The target is a copper resistance CopC family protein from a candidate division NC10 bacterium: MSPRALRLALAVAAGIIWACETGIPPAQGHAIILESEPRQDATVATPKRLVLRFNSRLEKPLCSVQLVGGPRQRPVALLRPEADAAPDTLAYPLPPLEPGSYKVRWKVMAADGHVTEGAVPFTVTGAAPAQK

The starting design is a 76-residue minibinder: MEWLRRLWRRYTGGPGRMSDAELERELRRKYSPEKSRDIVRYYRMFREDDANLPPEEADARFDDMAEYFDRKYPAQ

A model of the two together, with the target as the first chain:
Amino acid sequence: MSPRALRLALAVAAGIIWACETGIPPAQGHAIILESEPRQDATVATPKRLVLRFNSRLEKPLCSVQLVGGPRQRPVALLRPEADAAPDTLAYPLPPLEPGSYKVRWKVMAADGHVTEGAVPFTVTGAAPAQK
Amino acid sequence: MEWLRRLWRRYTGGPGRMSDAELERELRRKYSPEKSRDIVRYYRMFREDDANLPPEEADARFDDMAEYFDRKYPAQ
């Protein structure tokens, strides 16, 4: 199944989750998160990157991304964002993560100056890889 | 500008920091209502993030923010 076909199918099933996650009606010109890796509410074994893709270009120096989680629910220091990511995308290499619940908190400024924020919860498992 | 930097430090500082409404009133003394509201929106969303930065990084983010809003609102 191609990634595009999967996204279309997930848009139907997960569209409510994405709308609820943003909490914002569609009547705005703000940056809207389109995709994330890990996906919202995913269970993953060894995530290597945090990727957030939006519907518009970002003012990356004015954005903030924070990761909190693990068995002790502590901040995880993120490395410098990957410089070669597309203008609408923030990407970070991840350190090895302990099993547990995690939440990405993101605050982004679109190129036109609108600021939006949201969260991407996910779970890291210590068992064999779950669905990906 | 020193005035805007001092205002930003009063807004992001610790106990007794200025309110959003007070920040907007101070900004409107020199900036248009549109620019002032936009700056307040930015500072409100990033206040805690910026307050936790080392001083040199906090100053660099202030410089980036000031430059961005000067580009967006020229002559304001």

The site combines two hydrophobic target residues, Leu62 and Met109, with a strand surface bearing Ser64, Lys107 and Val115. Glu59, Pro61, Asp112 and Gly113 lie around them. The binder presents its third and fourth helices to this surface.

All structures and effects here come from computation, with nothing measured by experiment. Each candidate is built on the best design so far, called the template, and compared with it. Mutations always refer to the binder.

## Candidate 1: Y68R

What would you expect Y68R to do to binding strength, if anything?

Prediction: It probably weakens it. On the binder's fourth helix, Tyr68 packs against the target's Glu59, Leu62 and Met109 and hydrogen-bonds to the Gly113 backbone. The arginine variant cannot be placed reliably, so its contacts are unknown. A charged side chain may suit Leu62 and Met109 poorly, even with Glu59 nearby.

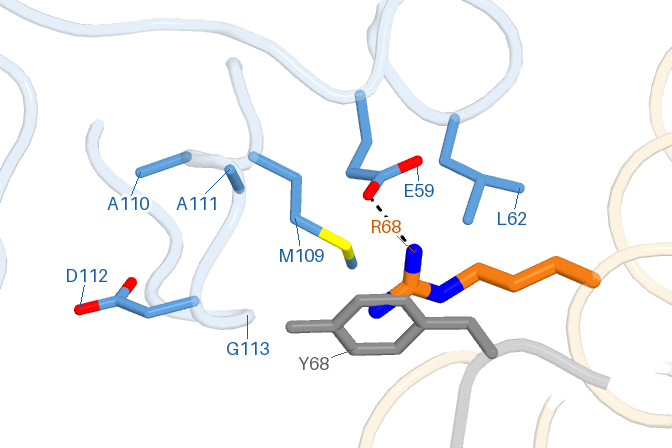
Y68R near the target's Glu59, Leu62 and Met109, with the old side chain gray, the new one orange and target residues blue. These views use one predicted model apiece and draw its polar contacts as dashes; only those that persist from model to model count as bonds in the text.

## Candidate 2: Y68D

Would you label Y68D a gain, a loss or neutral for predicted binding?

Prediction: A large loss, with no dependable model of the complex. Aspartate is much shorter than tyrosine and brings negative charge toward the target's Glu59. With both charges faring poorly, position 68 seems to need nonpolar surface.

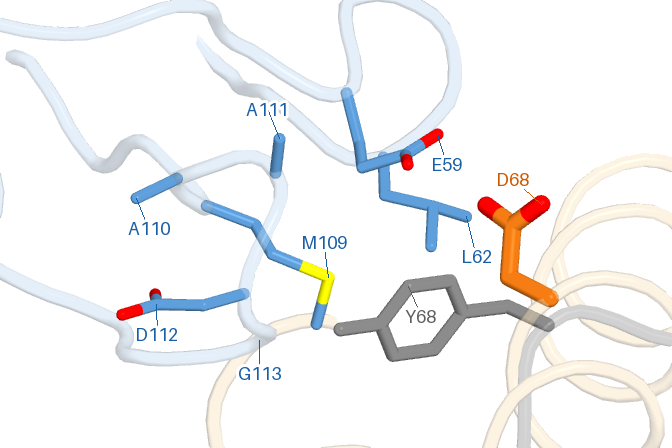
Y68D laid on the template's pose, near the target's Glu59, Leu62 and Met109.

## Candidate 3: D49E+R61V

Can you tell whether D49E+R61V makes this a weaker binder?

Prediction: Yes, much weaker. In the template, the binder's Asp49 on helix 3 hydrogen-bonds to the target's Ser64 and forms a salt bridge with Lys107. Arg61 on helix 4 hydrogen-bonds to the target's Pro61 backbone. Glutamate keeps the charge at a longer reach, while valine's side chain cannot hydrogen-bond. The variant's placement is uncertain, and either mutation could be responsible.

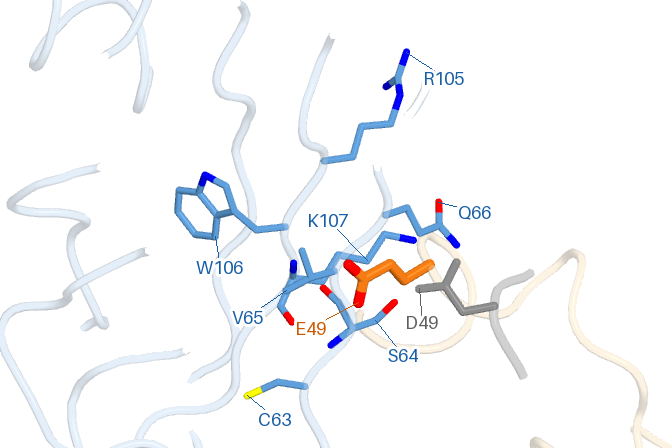
D49E laid on the template's pose, near the target's Ser64, Gln66 and Lys107.

## Candidate 4: D38E+R61M

Does D38E+R61M compromise binding relative to the template?

Prediction: Yes, severely, and no clear binding arrangement emerges. The binder's Asp38 on helix 3 has no lasting target contact. Methionine at 61 keeps much of arginine's length but cannot donate its hydrogen bond. That makes R61M the likelier cause, though the pair does not isolate it.

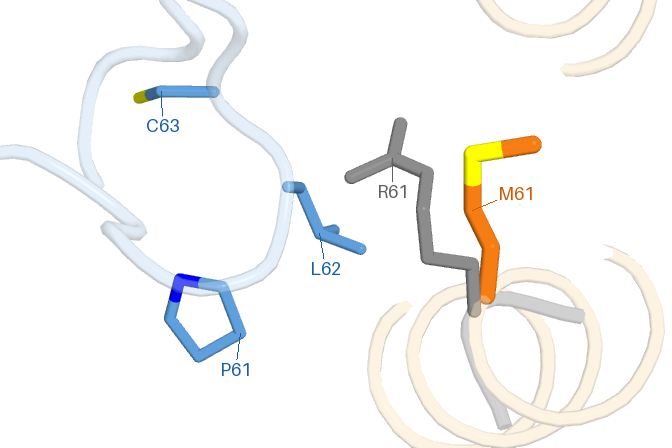
R61M laid on the template's pose, near the target's Pro61, Leu62 and Cys63.

## Candidate 5: F69E

What effect on binding would you expect from F69E?

Prediction: Probably a weakening. The binder's Phe69 on helix 4 makes no persistent contact with the target, and the variant's position is unresolved, so contacts do not explain this. The new charge might disturb the binder's own packing.

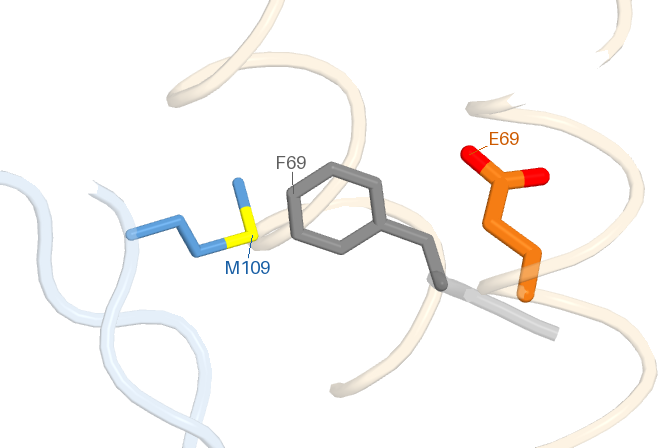
F69E shown with the target's Met109.

## Candidate 6: Y42K+D49Q

Is Y42K+D49Q a gain, a loss or neutral for predicted binding?

Prediction: A large loss, leaving the docking in doubt. The binder's Tyr42 on helix 3 rests against the target's Leu62 and Met109, where lysine would bring a charge to a hydrophobic surface. Glutamine at 49 cannot form the salt bridge with Lys107. Their separate costs are unknown.

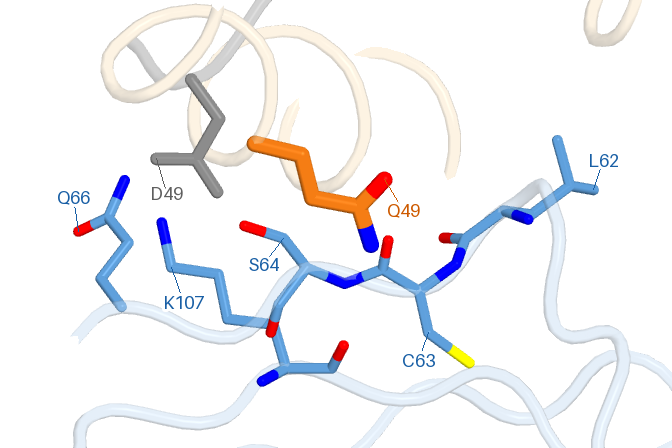
D49Q laid on the template's pose, near the target's Ser64, Gln66 and Lys107.

## Candidate 7: Y68I

Would you say Y68I makes the design a weaker binder?

Prediction: Not weaker, just about equivalent. Isoleucine keeps the packing against the target's Glu59, Leu62 and Met109 but loses the hydrogen bond to Gly113. Elsewhere, the binder's Arg41, Met45 and Lys72 gain packing against Val115, Lys107 and Asp112 respectively, perhaps compensating. Nonpolar bulk appears to matter more here than the hydroxyl. The template keeps Tyr68.

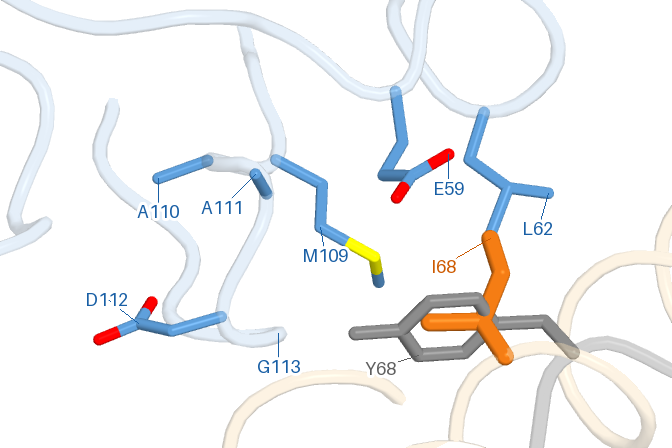
Y68I near the target's Glu59, Leu62, Met109 and Gly113.

## Candidate 8: F46L+F69Q

Is binding compromised by F46L+F69Q?

Prediction: Yes, heavily, with no trustworthy placement on the target. The binder's Phe46 on helix 3 lies across the target's Ser64, Lys107 and Val115, and leucine offers a smaller surface with no flat ring. Glutamine makes position 69 polar. This candidate alone cannot separate the two effects.

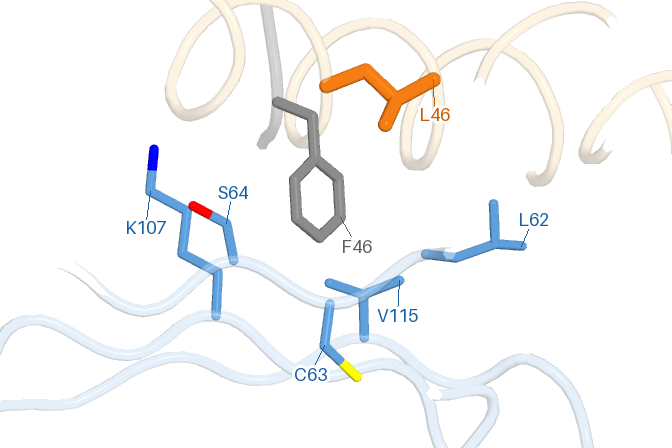
F46L laid on the template's pose, near the target's Ser64, Lys107 and Val115.

## Candidate 9: F69Q

What would you expect F69Q alone to do to binding?

Prediction: Probably nothing. Neither side chain holds a contact with the target, and the template stays unchanged. This points to F46L, alone or in combination, as the source of the previous loss. It also suggests that glutamate's trouble at 69 is its charge, since the similarly sized glutamine is tolerated.

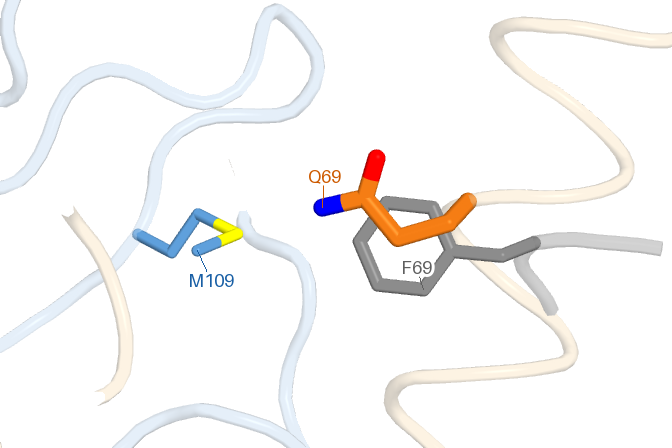
F69Q shown with the target's Met109.

## Candidate 10: F46L+F69I

How would you label F46L+F69I for predicted binding: gain, loss or neutral?

Prediction: A loss, though milder than with F46L+F69Q. The complex is too uncertain to read contacts from. Isoleucine keeps position 69 hydrophobic, yet both pairs fall short, which suggests that leucine covers the target's Lys107 and Val115 less well than phenylalanine.

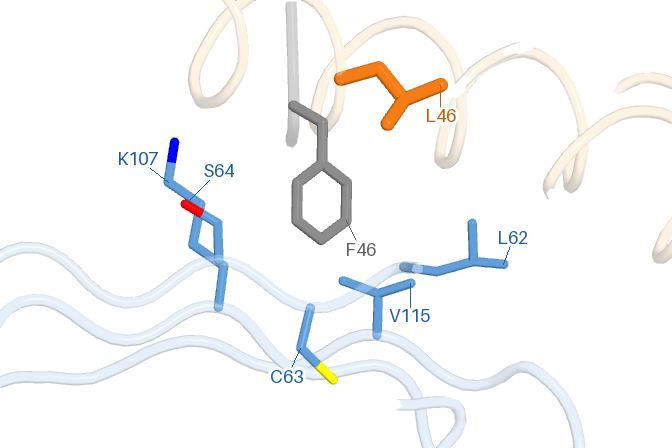
F46L, from the pair with F69I, laid on the template's pose near the target's Ser64, Lys107 and Val115.

## Candidate 11: D38Y

Might D38Y make this a weaker binder?

Prediction: Yes, far weaker. The binder's Asp38 has no regular partner on the target and the variant finds no convincing fit, so contacts offer no explanation. A bulky ring might crowd the edge of the interface, or the aspartate might support the binder's fold.

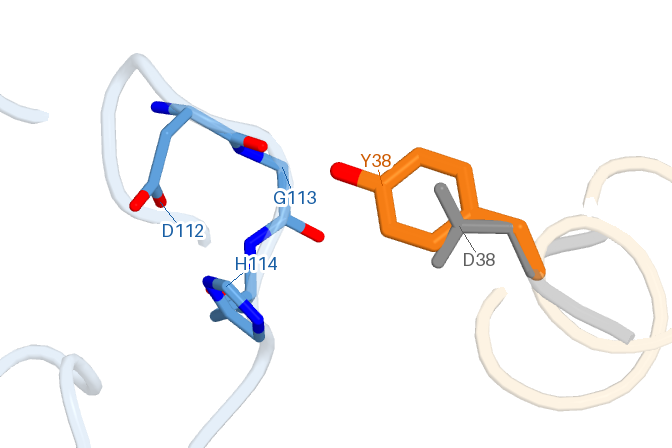
D38Y laid on the template's pose, near the target's Asp112, Gly113 and His114.

## Candidate 12: K72L

Does K72L compromise binding compared with the template?

Prediction: Yes, it does. The binder's Lys72 on helix 4 donates a hydrogen bond to the backbone of the target's Asp112, which leucine's side chain cannot do. The variant's orientation is unclear, but this edge of the site plausibly prefers a long polar residue.

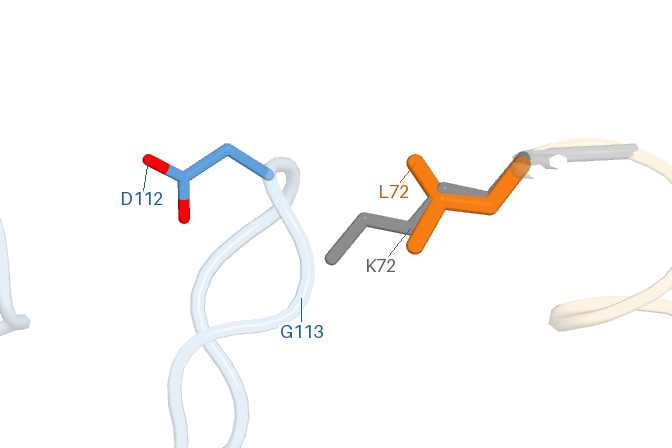
K72L laid on the template's pose, near the target's Asp112 and Gly113.

## Candidate 13: R61L

What do you expect R61L to do to the strength of binding?

Prediction: Probably weaken it greatly, and the modelled complex is unreliable. This time the binder's Arg61 changes alone. Leucine, like valine and methionine before it, has no side-chain donor for the target's Pro61 backbone. Losing that bond, or arginine's charge, could account for all three results.

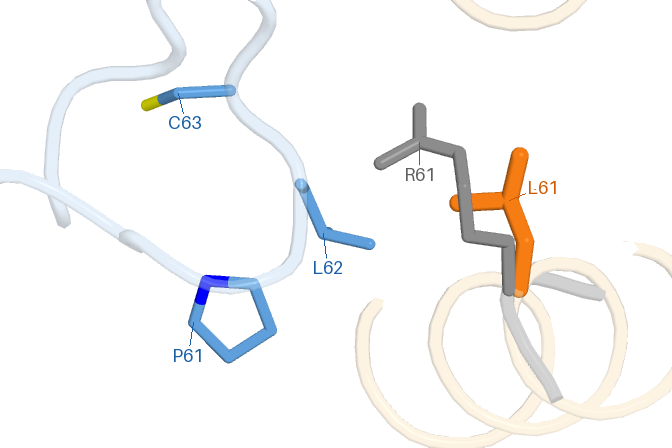
R61L laid on the template's pose, near the target's Pro61, Leu62 and Cys63.

## Candidate 14: F46R

Gain, loss or neutral: which describes predicted binding for F46R?

Prediction: A large loss, without a settled binding mode. Arginine replaces the ring that lies on the target's Lys107 and Val115, and would put positive charge beside that lysine. Taken with the leucine variants, this suggests that position 46 needs a broad, uncharged face.

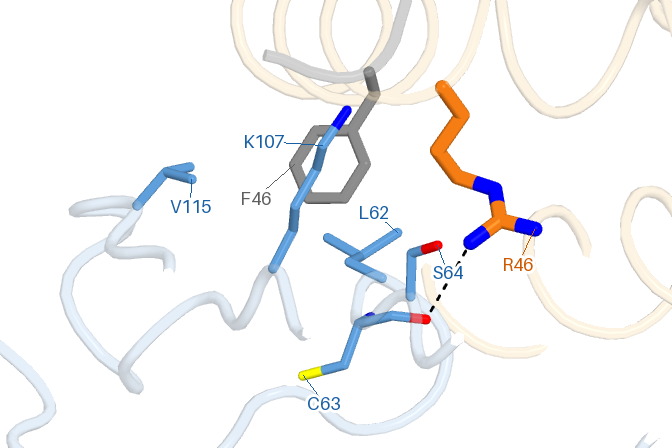
F46R near the target's Ser64, Lys107 and Val115.

## Candidate 15: R41I+F69T

Can you say whether R41I+F69T gives a weaker binder?

Prediction: Yes, a much weaker one. The binder's Arg41 on helix 3 only grazes the target's Gly113, His114 and Val115, and Phe69 has no stable contact. With the variant's placement doubtful, contacts explain little. Both new residues are beta-branched and might strain their helices.

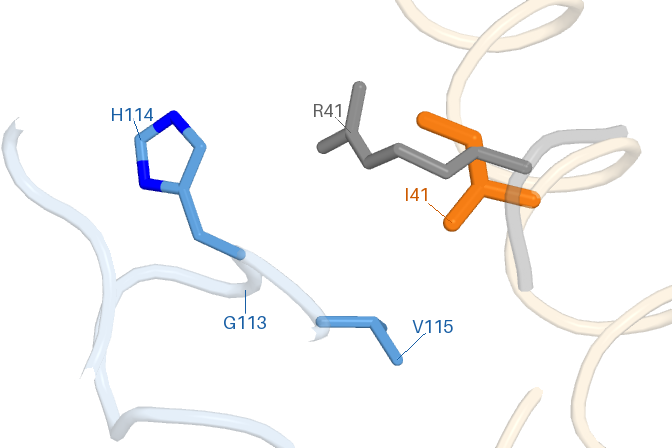
R41I laid on the template's pose, near the target's Gly113, His114 and Val115.

## Candidate 16: Y42L

Would Y42L compromise binding?

Prediction: Yes, substantially, and the binder's location becomes uncertain. Leucine is chemically compatible with the target's Leu62 and Met109, but lacks the reach, ring and hydroxyl of the binder's Tyr42. Hydrophobicity alone seems insufficient here.

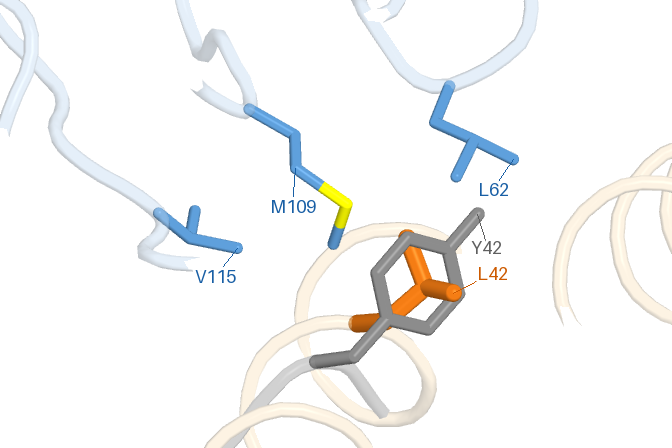
Y42L near the target's Leu62, Met109 and Val115.

## Candidate 17: Y68W

What, if anything, would you expect Y68W to do to binding?

Prediction: Probably strengthen it. Tryptophan keeps the packing against the target's Glu59, Leu62 and Met109 and extends it to Asp112 and Gly113, giving up the hydrogen bond to Gly113. The binder's Tyr42 gains a hydrogen bond to the Leu62 backbone, and Asp49 now packs against Ser64 and Gln66.

The larger ring plausibly covers more of the patch. That fits the other variants at 68, where isoleucine holds level and charged residues lose ground. Y68W becomes the template.

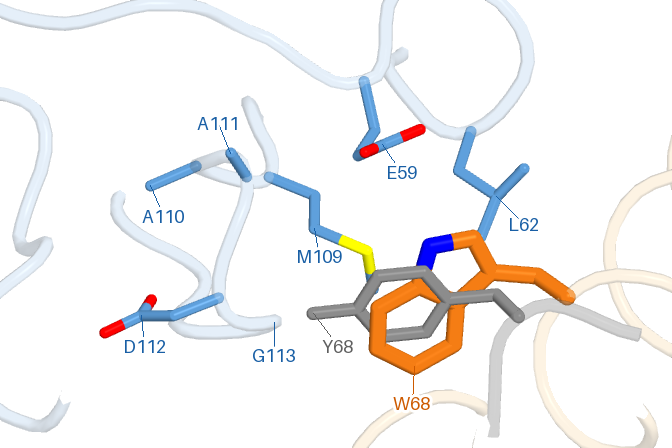
Y68W near the target's Glu59, Leu62, Met109, Asp112 and Gly113.

## Candidate 18: D49F+E57D

Would you label D49F+E57D a gain, a loss or neutral for predicted binding?

Prediction: A large gain. The binder's position 49 gives up its hydrogen bond to the target's Ser64 and its salt bridge with Lys107. Phenylalanine instead spreads over Ser64, Gln66, Arg105, Trp106 and Lys107, and its backbone hydrogen-bonds to Gln66. Long polar side chains have nonpolar stems, which may offer the ring a good bed.

On helix 4, the binder's Glu57 has no consistent target contact. The shorter Asp57 packs against the target's Ala77 and Leu78 and hydrogen-bonds to the backbone of Leu78 and Leu79.

The whole binder also shifts. Its Asp50 takes over hydrogen bonding to Ser64, Leu53 meets Gln66 and Pro54 meets Pro75, while Trp68 leaves Met109 and Gly113. Neither mutation is tested alone, so the credit goes to the pair, and both join Y68W in the template.

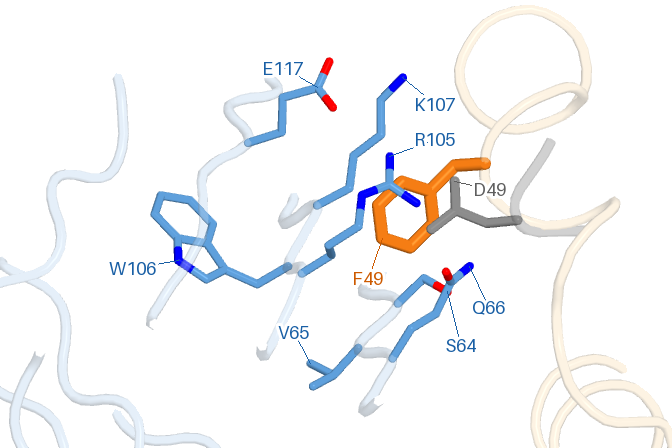
D49F near the target's Ser64, Gln66, Arg105, Trp106 and Lys107.

## Candidate 19: M65F+D70E

Do you think M65F+D70E makes the template a weaker binder?

Prediction: Yes, far weaker, with no credible arrangement of the complex. On the binder's helix 4, Met65 packs against the target's Leu62, while Asp70 has no sustained contact. A rigid ring may fit less well than flexible methionine, though D70E cannot be excluded as a cause. The template stands.

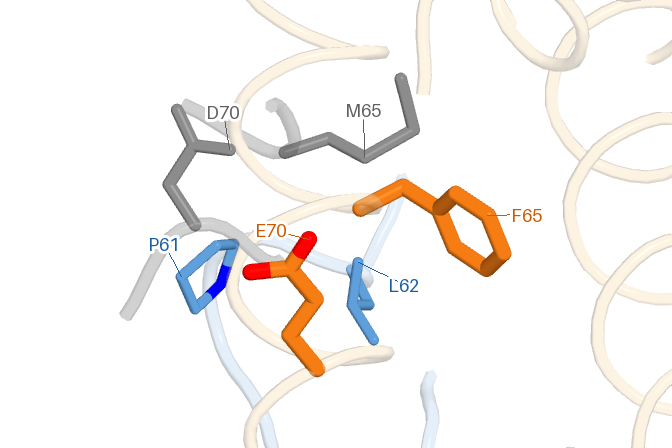
M65F+D70E shown with the target's Pro61 and Leu62.

## What this target wants

The best design carries D49F+E57D+Y68W, and is predicted to bind far better than the start, with a confidently modelled interface: MEWLRRLWRRYTGGPGRMSDAELERELRRKYSPEKSRDIVRYYRMFREFDANLPPEDADARFDDMAEWFDRKYPAQ

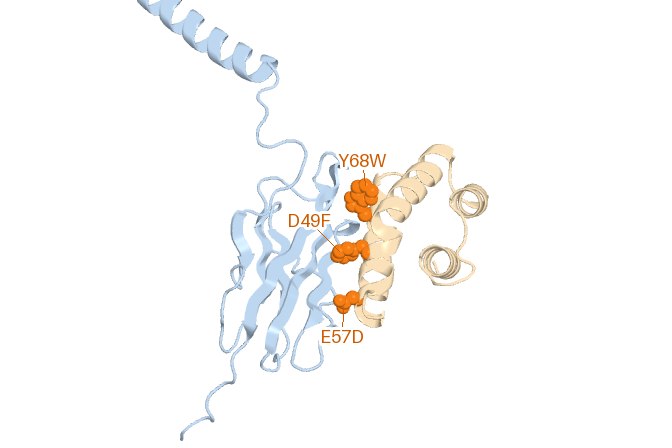
The final complex, with the target pale blue, the binder pale orange and side chains that differ from the start as orange spheres.

The predictions favor aromatic rings across the site. The binder's Tyr42 covers the target's Leu62 and Met109, Phe46 and Phe49 lie on the strands around Ser64 and Lys107, and Trp68 settles against Glu59, Pro61 and Leu62, hydrogen-bonding to Glu59. Met45 and Met65 add packing against Val115 and Leu62 respectively.

They also favor polar groups that reach the target's backbone. The binder's Arg61 bonds to the backbone of Pro61 and Cys63, as well as to Ser64. Asp57, supported only as a pair with Phe49, bonds to the loop at Leu78 and Leu79. The binder's Asp64 adds a salt bridge with the target's Arg80.

In the starting design, the predictions disfavor charge at binder positions 46, 68 and 69, leucine in place of the rings at 42 and 46, and nonpolar replacements for Arg61 or Lys72. Positions without direct contacts also call for care, as D38Y shows.